Sequence changes in a minibinder against a hotdog fold protein

The target was a hotdog fold domain-containing protein from Megasphaera.

Target sequence: MTTACMAALSVRFLAKSWGTYVFKKTGMPAYTADLHIRFREAVPIGEEIRVVGRLKSQRNRLYLMEGIVYKATGAVAATAEAKLMAEK

Starting binder: MSSSEEELEEIIAIILVTLLGIIAEFSEDEEVKVKPTSEDGVIKVEVSVGGENFSIVVPVPKSNNPSAAKVEEEFEKFLKKFAKKKKKK

Predicted structure:
Amino acid sequence: MTTACMAALSVRFLAKSWGTYVFKKTGMPAYTADLHIRFREAVPIGEEIRVVGRLKSQRNRLYLMEGIVYKATGAVAATAEAKLMAEK
Amino acid sequence: MSSSEEELEEIIAIILVTLLGIIAEFSEDEEVKVKPTSEDGVIKVEVSVGGENFSIVVPVPKSNNPSAAKVEEEFEKFLKKFAKKKKKK
Repeated sequence: MTTACMAALSVRFLAKSWGTYVFKKTGMPAYTADLHIRFREAVPIGEEIRVVGRLKSQRNRLYLMEGIVYKATGAVAATAEAKLMAEK
Repeated sequence: MSSSEEELEEIIAIILVTLLGIIAEFSEDEEVKVKPTSEDGVIKVEVSVGGENFSIVVPVPKSNNPSAAKVEEEFEKFLKKFAKKKKKK
């Protein structure tokens, strides 16, 4: 229950945050058509990491969002990708 | 035997992915440094972006049964502080 609850919360926050981003850029509500999260490596307590989030591409009403978590070594610890559709 | 340790690491990874989306909304593609630490039943997530430091405290009890409402509350507190900084005067 605890881990499943936290995963659902993470998905909800990510979709909401990126939806807000698209709304601010376009003036239109957006829905998340696809959200994919991969956990590649554990991040131990105390390790500093780098987080990058961005709009990867946009075509018509489709916004492809990307997020990457890097370990200090440069290895990828986690990734997230989402396809958001601005409503028309 | 130590499944609590793996659950904690997974929770931290989920928190970091959540922060990734939230920070991307407000960071204008800036690199963000994040350091999670654990103390006395809480996880502190130190966030550094653009020379500014923030701290998010997420309650994760030893029983591995944190309140989702508490987690959401702490993340929203961070969002308000971060958005306030990004607005400028």

All structures were modeled and all effects on binding estimated from them, without experimental testing.

The first candidate, I14V+T18A, left predicted affinity about the same. The binder's I14 had packed against target M6, A7, S10 and F39, and its T18 had hydrogen-bonded to S10. In a shifted pose, V14 met target F39, A42 and V43, while A18 only grazed V69. The new packing may have offset what was lost, and the starting design remained the template.

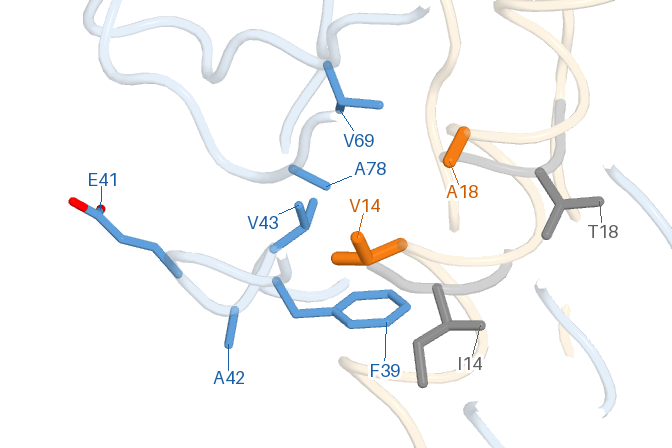
I14V+T18A near target F39, A42, V43 and V69, with the old binder overlaid on the new pose; old side chains are gray, new ones orange and target residues blue. In every panel, a dashed line is a polar contact in that particular model; the text goes by what most predictions agree on, which may be fewer bonds.

I11T+K33R was also neutral in the calculation. Threonine preserved the contact with target M6, while arginine kept the one with target E48 and added R50. Both positions appeared to tolerate these substitutions, but the template stayed as it was.

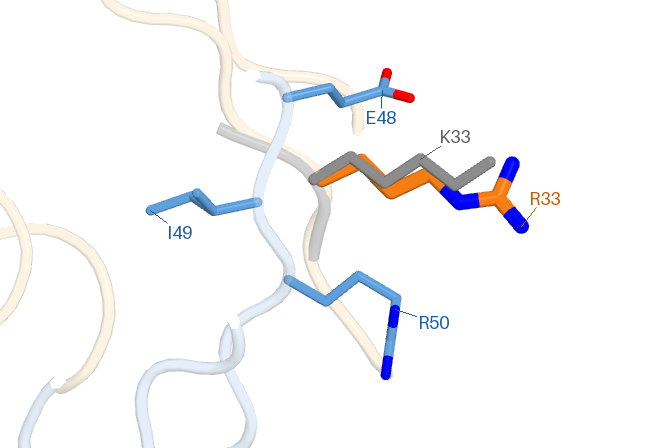
K33R beside target E48, I49 and R50.

For I11V+A13H+E30Q, the predicted effect was negligible. The shorter V11 lost target M6, histidine rested against target F39 as alanine had, and the previously free position 30 brushed target V51 and V52. None of these mutations was kept.

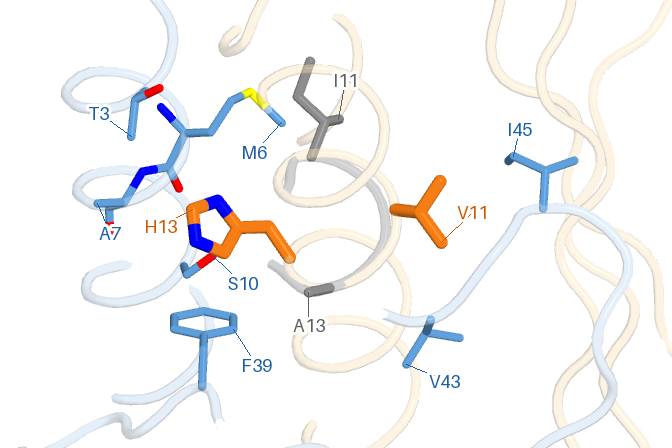
A13H and I11V near target M6 and F39, with the old binder overlaid on the new pose.

L20Q decreased predicted affinity. The leucine, on the binder's first helix, had packed against target W18, V51 and G67, and with glutamine no reliable pose emerged. Burying a polar amide in this nonpolar site probably cost hydration without supplying hydrogen-bond partners.

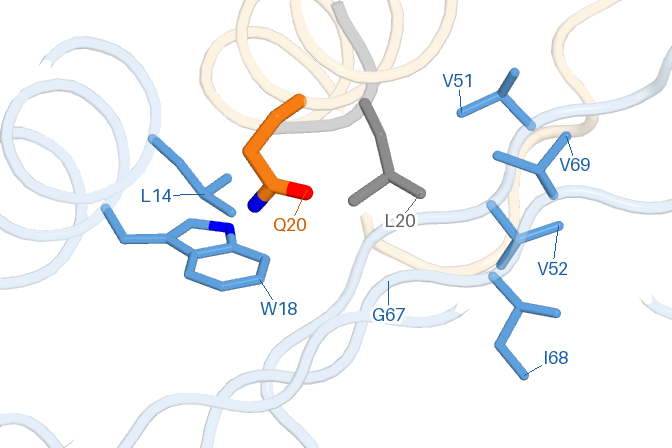
L20Q modeled on the earlier pose, near target W18, V51 and G67.

With E25Q, the prediction hardly moved. The binder's glutamate had packed against target Y21 and formed a salt bridge with K24, whereas glutamine lay against target T20. The charge pair thus seemed dispensable, although the template retained it.

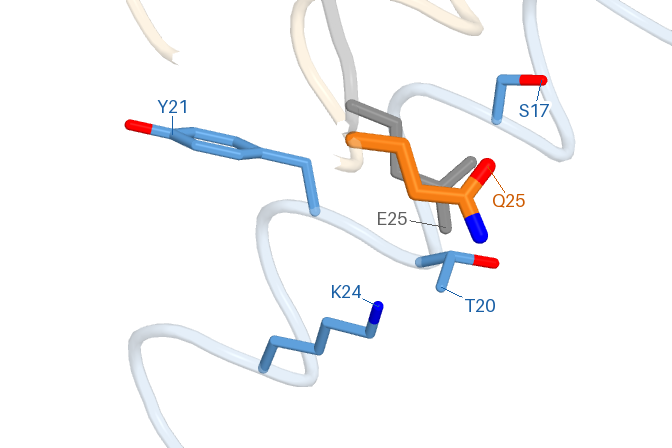
E25Q with target T20, Y21 and K24.

I15L+E31W+V34W was disfavored by the calculation and could not be placed confidently. The binder's I15 had been peripheral, but E31 had formed a salt bridge with target R50, and V34 had packed against target I49 and V51 while pairing with the I49 backbone. Either the missing charge or crowding between the strands could explain the loss.

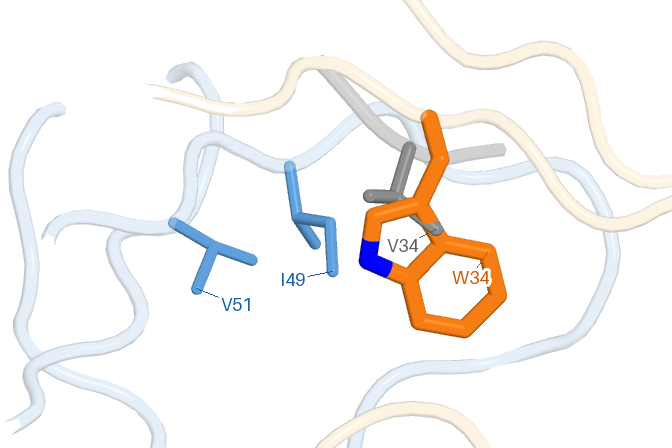
V34W beside target I49 and V51.

D29N+E31R produced a predicted loss, again without a dependable pose. The binder's D29 had made no stable contact, whereas E31R replaced the partner of target R50 with a like charge. Repulsion was a plausible cause, though neither mutation was examined alone.

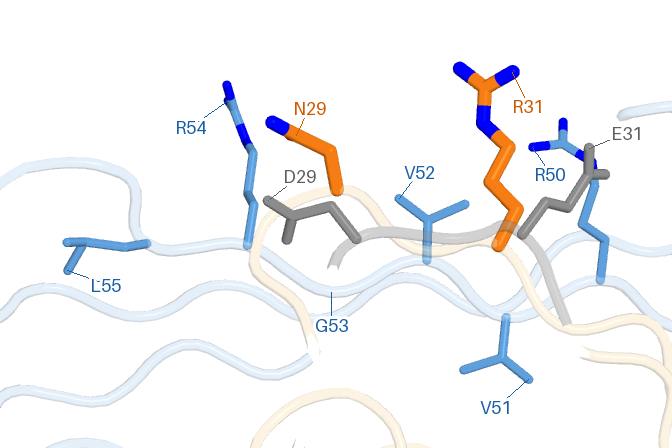
E31R and D29N near target R50, V52 and R54.

A24M increased predicted affinity. On the binder's first helix, alanine had reached only target G53, but methionine also packed against W18, Y21, R54 and M65. Its long, flexible side chain apparently filled unused space between a target helix and the neighboring strands. The binder's E28 also gained contact with target Y21, and D29 formed a backbone hydrogen bond with target G53. This candidate became the template.

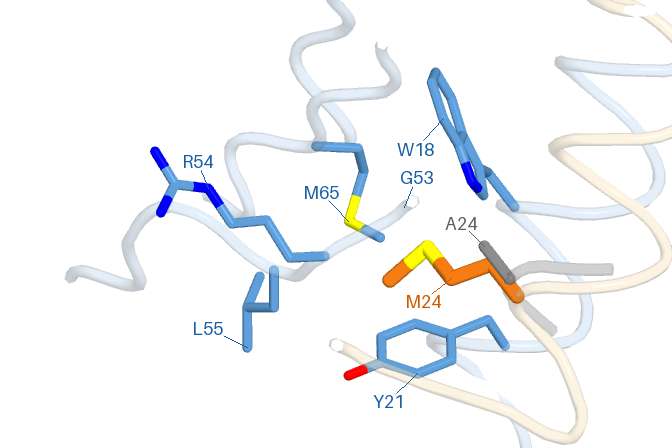
A24M among target W18, Y21, G53, R54 and M65.

D29E+P36I+F75S brought a large predicted loss and left the pose uncertain. The binder's D29 and P36 had made backbone hydrogen bonds to target G53 and G46, and F75, on its second helix, had covered target L9 and F13. Replacing proline may have loosened the strand, and serine removed an aromatic surface, but their contributions could not be separated.

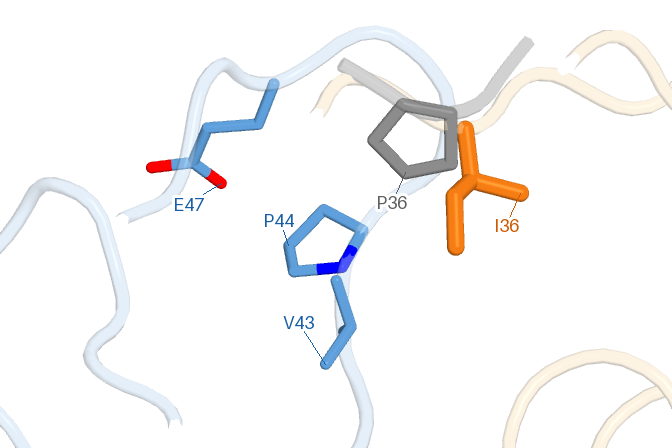
P36I modeled on the earlier pose, near target V43, P44 and E47.

Predicted affinity fell sharply with V17R+K35A. The binder's V17 had packed against target I37 and F39, and K35 against target G46 and E48; the candidate had no convincing pose. A long, charged arginine was probably ill suited to the hydrophobic site, although trimming the lysine may have contributed.

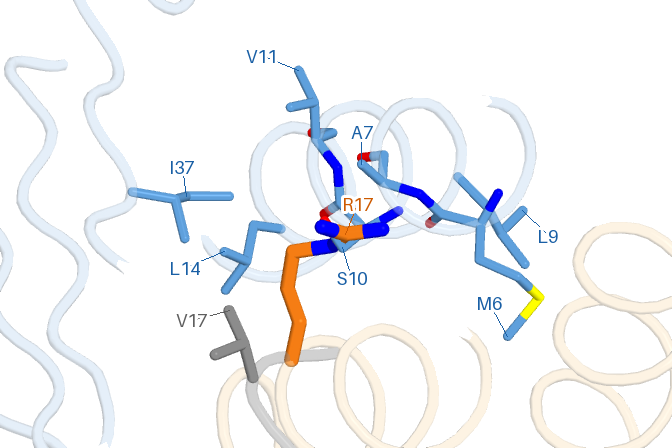
V17R modeled on the earlier pose, near target S10, L14 and I37.

L16I+I23V+K80S gave a predicted gain. The binder's L16 had touched target V43, I49 and V69, while isoleucine retained only V43. Position 23, previously without a steady partner, now packed against target V51, and position 80 stayed off the interface. Binder L20 gained a backbone hydrogen bond to target W18, and binder V17 reached target S10, although I14 and M24 of the binder lost some packing. The helix may have settled more favorably, but no single mutation could be credited. All three entered the template.

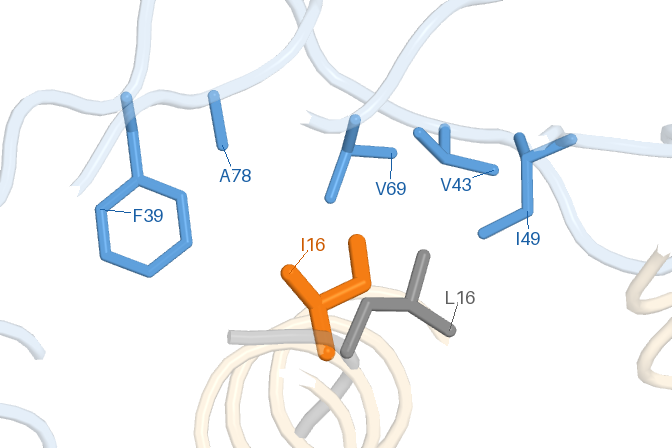
L16I with target V43, I49 and V69.

The calculation strongly disfavored V17F+I43W+E72V. The binder's V17 had sat among target S10, L14, I37 and F39, whereas phenylalanine kept only I37 of these and extended toward strand residues including V51, V69 and A80. Binder positions 43 and 72 kept their respective partners, target I45 and F13. Since the bond from binder L20 to target W18 disappeared, the ring may have disturbed the helix's fit despite its broader contacts.

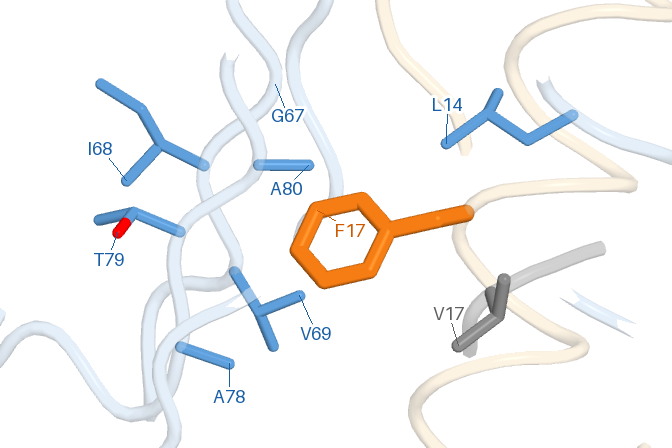
V17F near target G67, V69, A78 and A80.

E31Q+E72L made little predicted difference. Glutamine replaced the salt bridge to target R50 with a hydrogen bond, and leucine added target L9 to the existing contact with F13. A neutral polar partner for R50 therefore seemed adequate in this combination, which was not adopted.

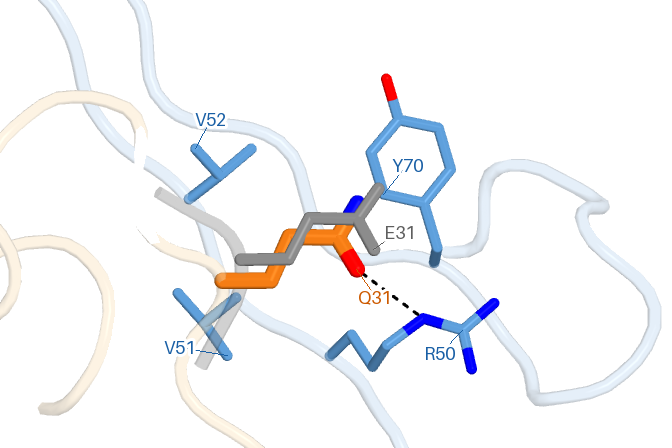
E31Q beside target R50, V52 and Y70.

The predicted effect of E30F was strongly negative. Glutamate in this binder loop had only skimmed target V51 and V52, while phenylalanine packed against both, as well as L14 and G53. The pose shifted, and the binder's A13, I14 and I16 lost target F39, M6 and V43, respectively. Accommodating the ring apparently displaced the first helix from better contacts.

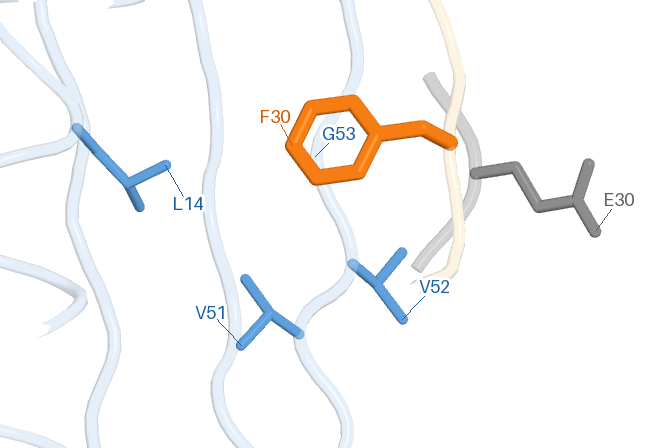
E30F near target L14, V51, V52 and G53, with the old binder overlaid on the new pose.

E25Q+A83L was favored by the calculation. Glutamine exchanged the salt bridge to target K24 for a hydrogen bond, and position 83 on the second helix, previously out of contact, lightly touched the same lysine. These small changes did not clearly explain the gain. E25Q alone had been neutral, but on an earlier template, so the benefit could not be assigned to A83L. Both mutations were carried forward.

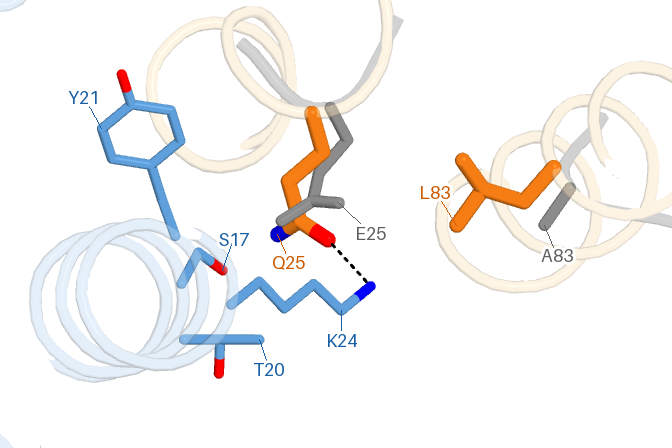
E25Q+A83L near target Y21 and K24.

With V17T+G21Y, predicted affinity decreased steeply. Threonine kept target I37 and reached L9 but lost S10, L14 and F39. The binder's G21 had lain close to target L14, S17 and W18; tyrosine packed against target L14, T32 and L35 and hydrogen-bonded to T32. The pose moved and binder M24 lost target Y21 and G53, suggesting that the new contacts came at the expense of the overall fit.

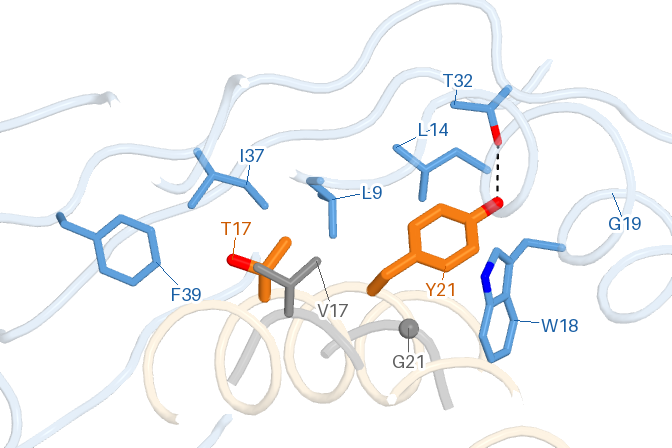
V17T+G21Y near target L9, L14, T32, L35 and I37.

L8M+D29K+E31D led to a predicted loss. Methionine made firmer contact with target I45 than leucine had, and the shorter aspartate preserved the salt bridge to target R50. Position 29, however, lost its backbone bond to target G53 and its packing against R54. Lysine may have been repelled by that arginine, although its effect was not isolated.

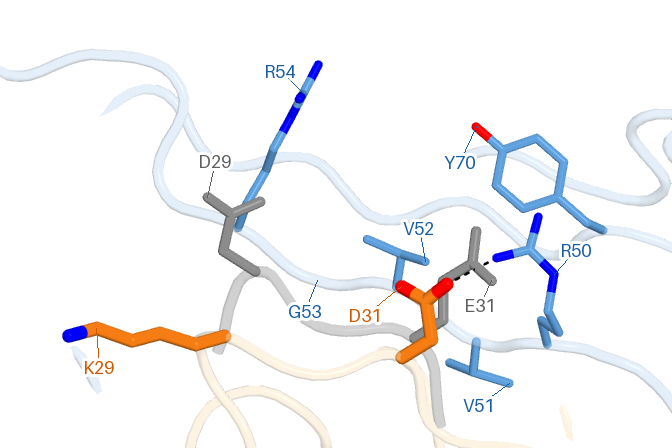
E31D and D29K near target R50, G53 and R54.

G21Y alone caused a large predicted decrease in affinity. Tyrosine pressed against target L14 and W18, which glycine had barely reached, while the binder's V17 lost target L14, L20 lost its bond to W18, and I22 lost F13. Both candidates with this tyrosine fared poorly, suggesting that the helix needed very little bulk here to lie close to the target.

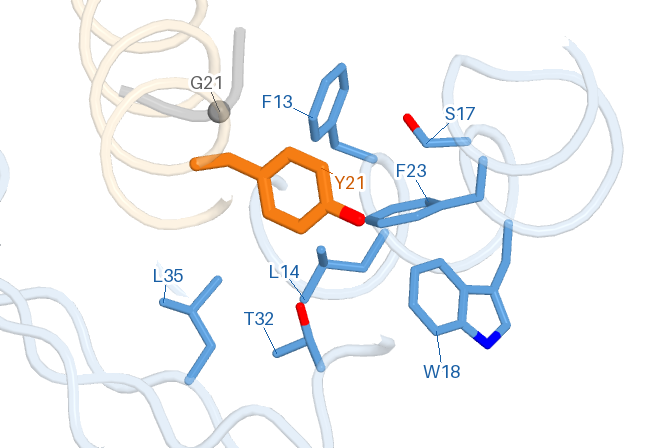
G21Y beside target F13, L14, S17 and W18.

The best design overall carried L16I+I23V+A24M+E25Q+K80S+A83L. It had a confidently modeled interface and was strongly favored over the starting binder by the calculation.

Final binder: MSSSEEELEEIIAIIIVTLLGIVMQFSEDEEVKVKPTSEDGVIKVEVSVGGENFSIVVPVPKSNNPSAAKVEEEFEKFLSKFLKKKKKK

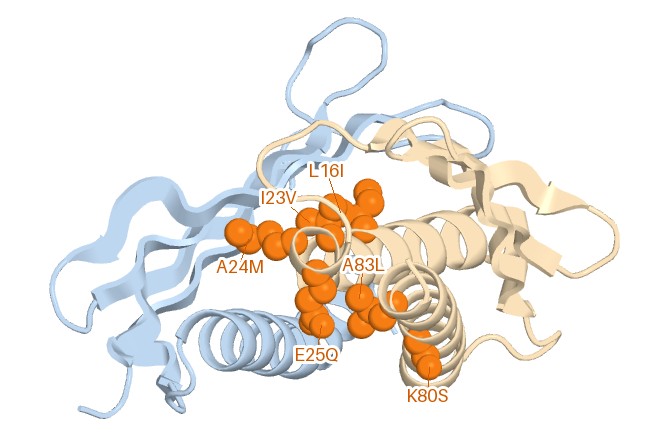
The final complex, with the target pale blue, the binder pale orange and side chains that differ from the start shown as orange spheres.

Taken together, the predictions favored a closely fitted, largely hydrophobic first helix. Binder positions 16 and 17 suited aliphatic side chains, facing target V43 and I49 and target L14, I37 and F39, respectively. Position 20 favored leucine against target V51, G67 and V69, and position 21 favored glycine over tyrosine. The clearest single improvement was methionine at 24, reaching target Y21, R54 and M65. Alongside the helix, the backbones of binder D29, V32, V34 and P36 paired with target G53, V51, I49 and G46. Target R50 was suited by glutamate or glutamine at binder position 31, and target K24 by a polar partner at 25.

The calculations argued against glutamine at binder position 20 and aromatic rings at 21 or 30. With less certainty, because other mutations accompanied them, they also disfavored charged, polar or bulky replacements at 17, tryptophan at 31 or 34, and positive charges at 29 or 31 near the target's arginines. Added contacts generally appeared useful only when the existing helix packing and strand pairing survived.